Client: The target is a MoaD/ThiS family protein from Burkholderiales, possibly one domain of a longer chain. What should I know about it and its site? Here are the two starting sequences.

Target: MSLPNDPDDAPTSLSFTVTVNAQARTLPAASTLADLMALIGETSTATAPATATAVNGEFVPISRRAARTLREGDQVTCFQLIVGG

Starting binder: PSLLEILRKIEEAMERVIENPGNPEVVKDNIERFFYLYMLLKQRRAKRAIREALRILKRAFKRFSPKVRRRFIEHLRGLLRDPEEIREIERLLN

Modelled complex:
């Protein structure tokens, strides 16, 4: 007799998936845009000047990233300004 | 969003900077917003809208305080890494 809550049928997991420039990424529950940017950058010296962000087409300034909680299916766009040659 | 809506938002962002020169966070956020919206126009290759955005910027820049002008140029050089585009915009603003 199987258990009522089979692991494969578990309710909402403690993680969720967003896209970053159309590439899927899995995040822990309650992750903010600031958390995502830190994960992508991996260093505190990755300065904000080179990157602009939008979530679902809506611009999010650096000062608001920590307040923007991400949800399953959010589409995050990161604009790295291009260095010309 | 439509090209007219993007241009309206650019104008609004510039007005927020003009109206809040002593608030560094408002200034920074809306300069970032300008460059985000500018990039959207560039991605769409909307030449006439790009020219209009730069006209809006030129008009607003004349109303910026010296501190805000300096901060804007710092953001320009940090966000737009293409030296030719940076020079074009700096020429327009001088």
């Amino acid at each position: 007799m199987s258990l009522p809550n089979d692991p494969d049928d578990a309710p909402t997991s403690l993680s969720f998936t967003v896209t970053v420039n159309a590439q899927a990424r899995t995040l822990p529950a309650a992750s903010t845009l600031a958390d995502l940017m830190a994960l992508i950058g991996e260093t505190s010296t990755a300065t904000a000047p080179a990157t602009a962000t939008a979530v679902n087409g809506e611009f999010v300034p650096i000062s608001r990233r920590a307040a923007r909680t991400l949800r399953e299916g959010d589409q995050v766009t990161c604009f790295q300004l291009i260095v010309g040659g | 969003p439509s090209l007219l809506e993007i241009l309206r938002k650019i104008e609004e962002a510039m007005e927020r900077v003009i109206e809040n020169p002593g608030n560094p966070e408002v200034v920074k956020d809306n300069i970032e917003r300008f460059f985000y919206l500018y990039m959207l126009l560039k991605q769409r290759r909307a030449k006439r809208a790009i020219r209009e955005a730069l006209r809006i910027l030129k008009r607003a820049f004349k109303r910026f305080s010296p501190k805000v002008r300096r901060r804007f140029i710092e953001h320009l050089r940090g966000l737009l890494r293409d030296p030719e585009e940076i020079r074009e915009i700096e020429r327009l603003l001088n």

Consultant: Proteins of this family are small sulfur carriers with a ubiquitin-like fold. The site is mostly greasy: F59 and P61 in a loop, A54 and F79 on strands, and L81 and I82 near the chain's end. I62 and S63, on a short helix, add a more polar edge with exposed backbone. The binder is a 94-residue helical minibinder, and its helix 2 does most of the work. There, E25 and D29 meet the target's S63, E32 and R33 meet F59, and Y36 covers A54, F59 and F79. L79, at the end of helix 4, and R81, in the loop after it, touch the target's L81 and I82. Structures and outcomes here are all computed, not measured, so experiments might tell a different story.

Client: The starting design is the template, then. The first candidate carries R33Q, on helix 2. How does it fare?

Consultant: It is predicted to weaken binding, so the template stays. In the template, R33 lies against the target's F59; Q33 has no reliably placed contact. Glutamine is shorter and uncharged, which probably leaves the aromatic ring less well covered.

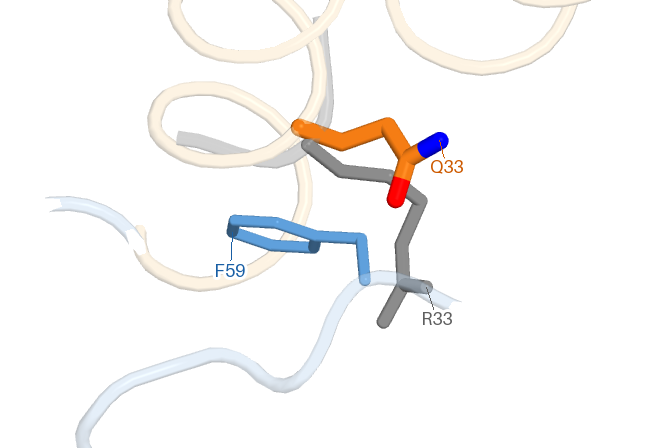
R33Q beside the target's F59, with the old side chain in gray, the new one in orange and the target's residues in blue. The close-ups each come from a single predicted structure, whose polar contacts are dashed; the description keeps to bonds found in a majority of the models.

Client: What about E32I, one position earlier on the same helix?

Consultant: Predicted binding is weaker, and the template is unchanged. E32 packs against the target's F59 and I62, and its side chain hydrogen-bonds to the backbone of I62. None of this is confidently kept with I32. Isoleucine suits a greasy surface but cannot make that hydrogen bond, a likely reason for the loss.

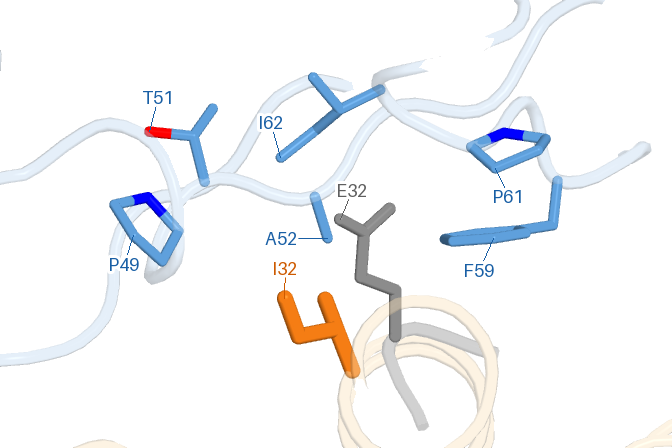
E32I near the target's F59, P61 and I62.

Client: The next candidate has two swaps, Y36A on helix 2 and R81L in the loop after helix 4. What do they do together?

Consultant: The pair is predicted to diminish binding, and the template is kept. Y36 spans the target's A54, F59 and F79, while R81 rests on I82. Neither replacement has a dependable contact. Alanine is far too small to fill a tyrosine's space, which may explain much of the result, but this candidate can't divide the blame between the swaps.

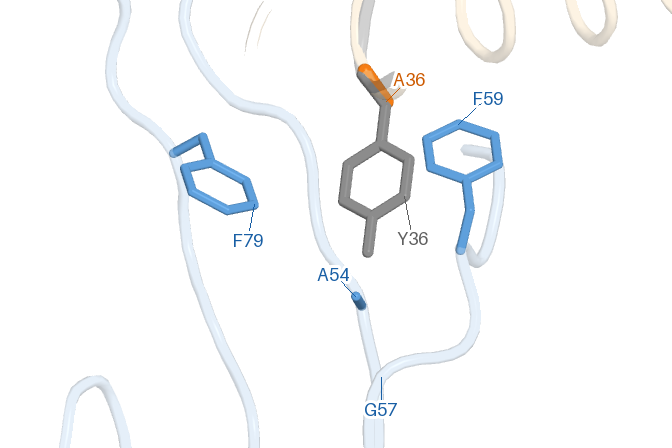
Y36A laid onto the template's pose, near the target's A54, F59 and F79.

Client: And E25Y, near the start of helix 2?

Consultant: That swap is predicted to be deleterious, so it is not carried forward. E25 packs on the target's S63 and hydrogen-bonds to it; with Y25, neither contact is predicted with any certainty. The tyrosine is much bulkier, and it may sit poorly beside a small serine.

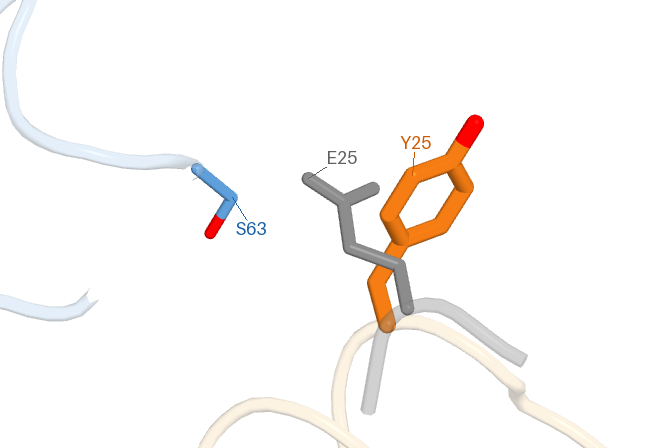
E25Y beside the target's S63.

Client: Now a pair: R33V on helix 2 and L79Y at the end of helix 4. Better or worse?

Consultant: Worse: predicted binding is weaker than the template's, which remains in place. R33 loses its settled contact with the target's F59, and residue 79 loses its contact with the target's L81. Valine is short and uncharged, so it may cover F59 poorly, but the two effects can't be separated here.

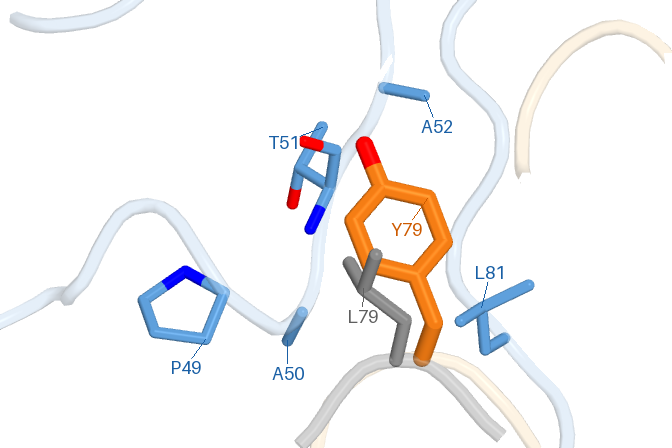
L79Y laid onto the template's pose, near the target's A50, A52 and L81.

Client: What does Q43V do, further along helix 2?

Consultant: It is predicted to be neutral, and the template stays as it is. Q43 packs on the target's F79, and V43 does the same. Contact with this ring apparently doesn't depend on the glutamine's polar group.

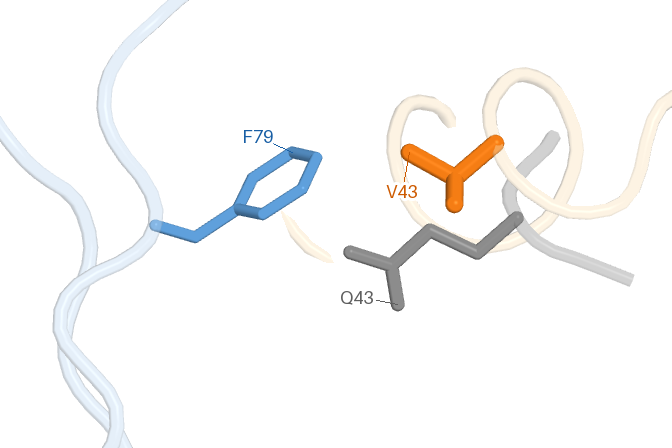
Q43V beside the target's F79.

Client: And R81K, in the loop after helix 4?

Consultant: Predicted binding is about the same, so the template is not replaced. R81 packs on the target's I82, whereas K81 has no well-defined contact. Lysine keeps the positive charge, which may be enough here, and the contact with I82 seems to matter little.

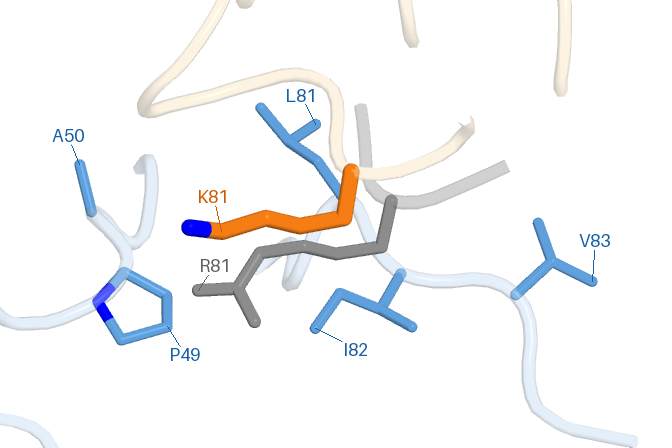
R81K near the target's L81 and I82.

Client: Suppose L79Y is made alone on the template. What happens?

Consultant: It is predicted to strengthen binding by a large margin, and this candidate becomes the template. L79 touches the target's L81, while Y79 packs on A50 and A52 instead. A large aromatic side chain probably covers these small alanines more fully than leucine can. The result also suggests that R33V was the costly half of the earlier pair.

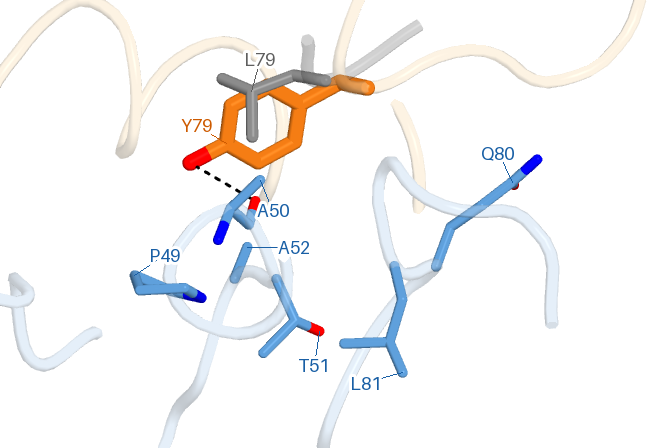
L79Y near the target's A50, A52 and L81.

Client: With Y79 now in the template, what do E32K and R33H do together on helix 2?

Consultant: They are predicted to weaken binding severely, and the Y79 template stays. E32's contacts with the target's F59 and I62, including the hydrogen bond to the I62 backbone, are no longer reliably placed, nor is R33's contact with F59. Lysine reverses the charge at 32, a plausible cause, though the pair leaves each swap's share open.

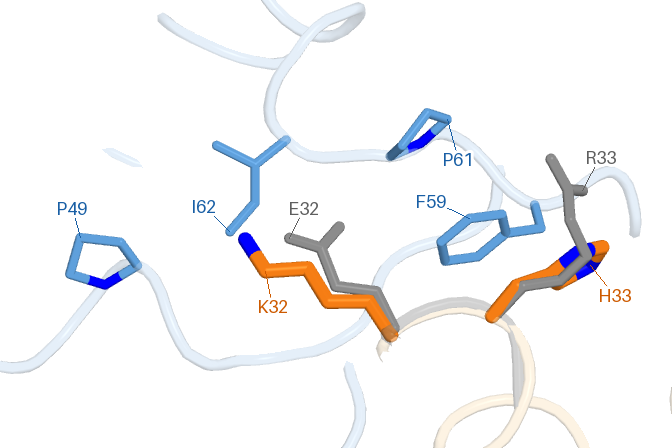
E32K and R33H laid onto the template's pose, near the target's F59, P61 and I62.

Client: And E32K paired with R81I?

Consultant: Predicted binding is far weaker, so neither swap is kept. E32 again loses its modelled hold on F59 and I62. In this template R81 packs on the target's Q80, and I81 has no firm contact to replace that. Both swaps change the charge at their positions, which may contribute, but the individual effects remain mixed.

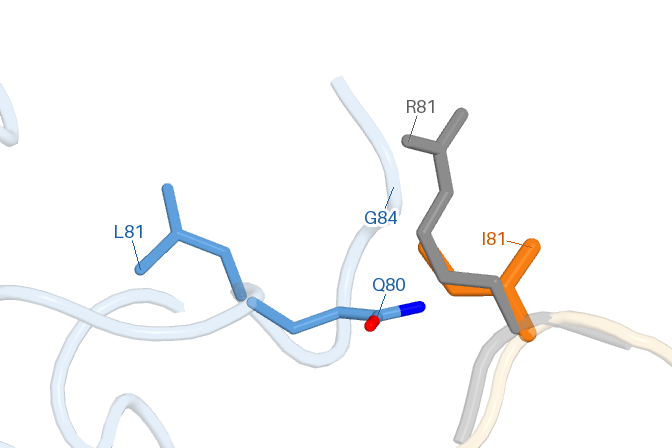
R81I laid onto the template's pose, near the target's Q80 and L81.

Client: Back at the start of helix 2, how does E25I compare?

Consultant: It is predicted to be neutral, and the template doesn't change. E25 packs on the target's S63 and hydrogen-bonds to it; I25 makes only faint contact there. So the hydrogen bond looks dispensable. Since isoleucine is smaller than the tyrosine of E25Y, bulk may be what this position tolerates badly.

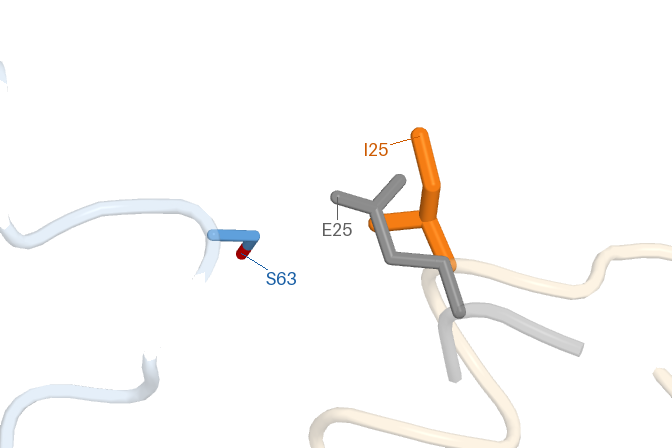
E25I beside the target's S63.

Client: Next come R33T on helix 2 and G78A near the end of helix 4. What is the verdict?

Consultant: Together they are predicted to be strongly deleterious, and the template is retained. R33's packing on the target's F59 has no confident counterpart with T33. G78 makes only marginal contact with the target's L81, and A78 has none that can be trusted. Threonine's small size may leave F59 exposed, but the share owed to G78A is unknown.

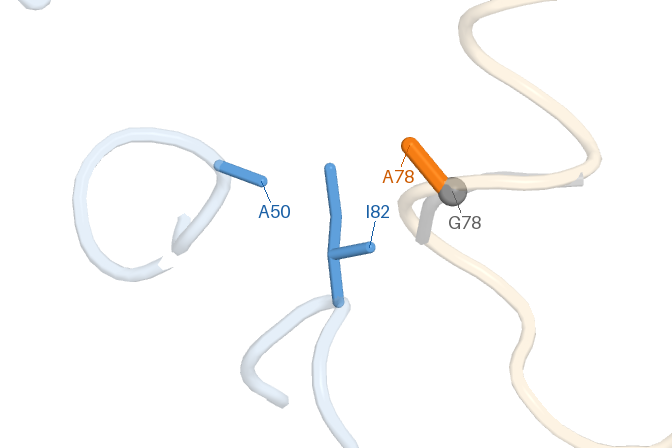
G78A laid onto the template's pose, near the target's A50 and I82.

Client: What about L4E, on helix 1?

Consultant: It is predicted to diminish binding, so L4 stays. Neither L4 nor E4 has a lasting contact with the target, so any effect must be indirect. Elsewhere, the packing of E25 on the target's S63 and of Y79 on A52 disappears. Putting a charge where a greasy side chain was may disturb the binder's own packing, but the contacts don't prove it.

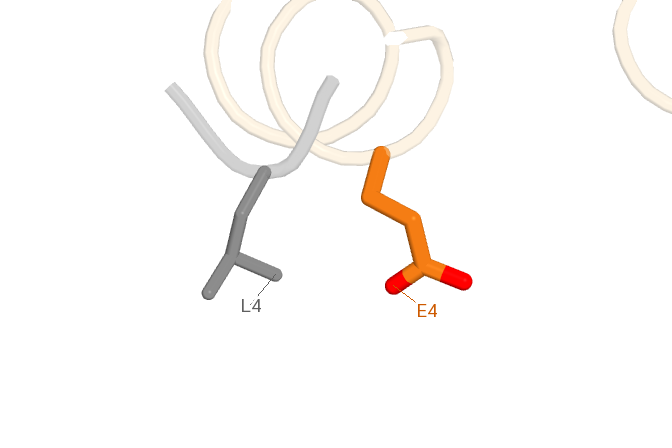
L4E on the binder's helix 1, with no target residue close enough to be drawn.

Client: And K28N, on helix 2?

Consultant: Predicted binding is stronger, and this candidate becomes the template. The contacts say little about why: K28 only grazes the target's I62, and N28 only grazes A46. Asparagine is shorter and uncharged, and losing the positive charge may help, but that is a tentative reading.

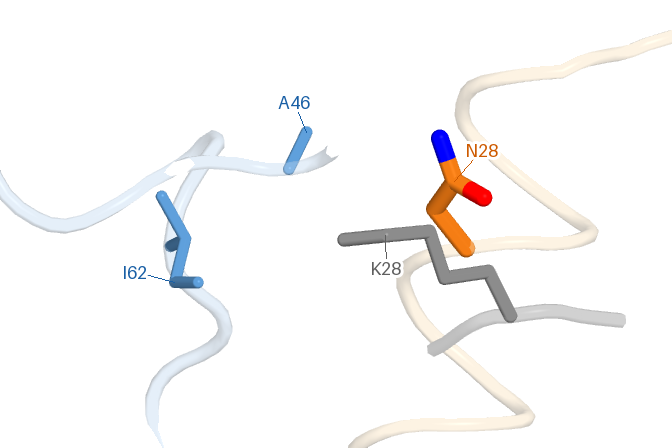
K28N near the target's A46 and I62.

Client: Now R16K on helix 1 together with Y79F on helix 4, on the template that has N28. Do they help or hurt?

Consultant: They help: the pair is predicted to boost binding, and it gives a new template. Residue 16 has no steady target contact before or after. Y79 packs on the target's A50, T51 and A52; F79 keeps all three, adds Q80, and hydrogen-bonds to Q80 through its own backbone. E32 also gains packing on the target's P61. Phenylalanine stays aromatic without the polar hydroxyl, which may suit this greasy patch, but the gain can't be assigned to one swap.

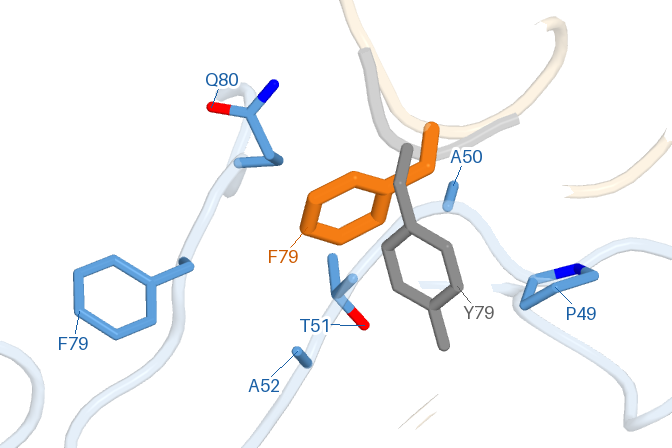
Y79F near the target's A50, T51, A52 and Q80.

Client: What does E32K do alone on this template?

Consultant: It is predicted to weaken binding drastically, and the template holds. E32 packs on the target's F59, P61 and I62 and hydrogen-bonds to the I62 backbone; K32 has no trustworthy contact with any of them. With no other swap present, the loss belongs to E32K, probably because it reverses the charge. That makes it a likely major cause of both earlier failures that included it.

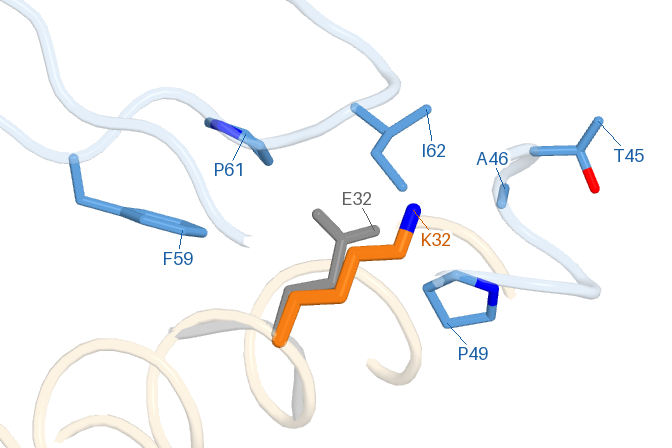
E32K laid onto the template's pose, near the target's F59, P61 and I62.

Client: Which design ends up best, and how does it differ from the start?

Consultant: The best is the last template, the candidate that brought in R16K and Y79F. Against the starting design it carries R16K, K28N and L79F, and its predicted binding is far stronger. Its interface is modelled with confidence.

Final binder: PSLLEILRKIEEAMEKVIENPGNPEVVNDNIERFFYLYMLLKQRRAKRAIREALRILKRAFKRFSPKVRRRFIEHLRGFLRDPEEIREIERLLN

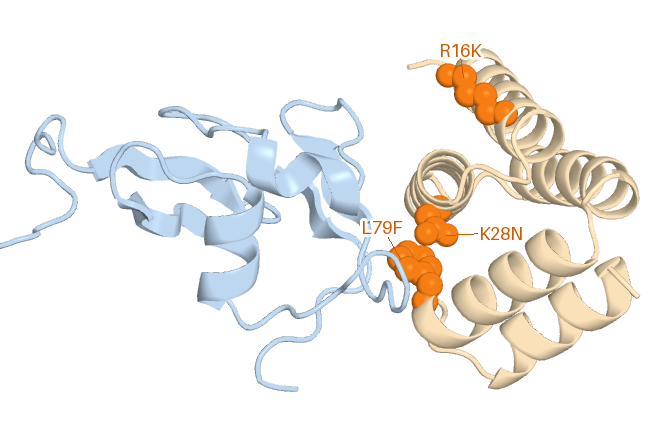
The whole final complex, with the target in pale blue, the binder in pale orange and the side chains that differ from the start as orange spheres.

Client: So what does this target want from a binder?

Consultant: The predictions favor a helix like helix 2 lying across the target's F59, F79 and I62, with a second contact from the end of helix 4. At binder position 32, they favor a glutamate that can hydrogen-bond to the I62 backbone; isoleucine costs binding, and lysine costs far more. At 33, arginine over F59 is the safest choice. Glutamine is worse by itself, while valine, histidine and threonine appear only in losing pairs.

At 36, a large aromatic side chain fits the contacts with the target's A52, A54, F59 and F79, though alanine was tried only alongside R81L. At 79, an aromatic side chain is favored over leucine for covering A50, T51 and A52. Tyrosine shows this alone; phenylalanine's further gain came with R16K.

Other positions are more forgiving. At 43, glutamine and valine do equally well against the target's F79. At 25, isoleucine matches glutamate but tyrosine does not, so bulk is best avoided. At 81, lysine does as well as arginine in the starting design, while the greasy replacements were tried only in losing pairs. In the final model, D29 hydrogen-bonds to S63, R71 to the backbone of T47, and H75 packs on P49, but no swap tests these three.

Away from the interface, L4E is a warning that a residue with no target contact can still matter. K28N, in turn, shows a predicted gain that the contacts hardly explain.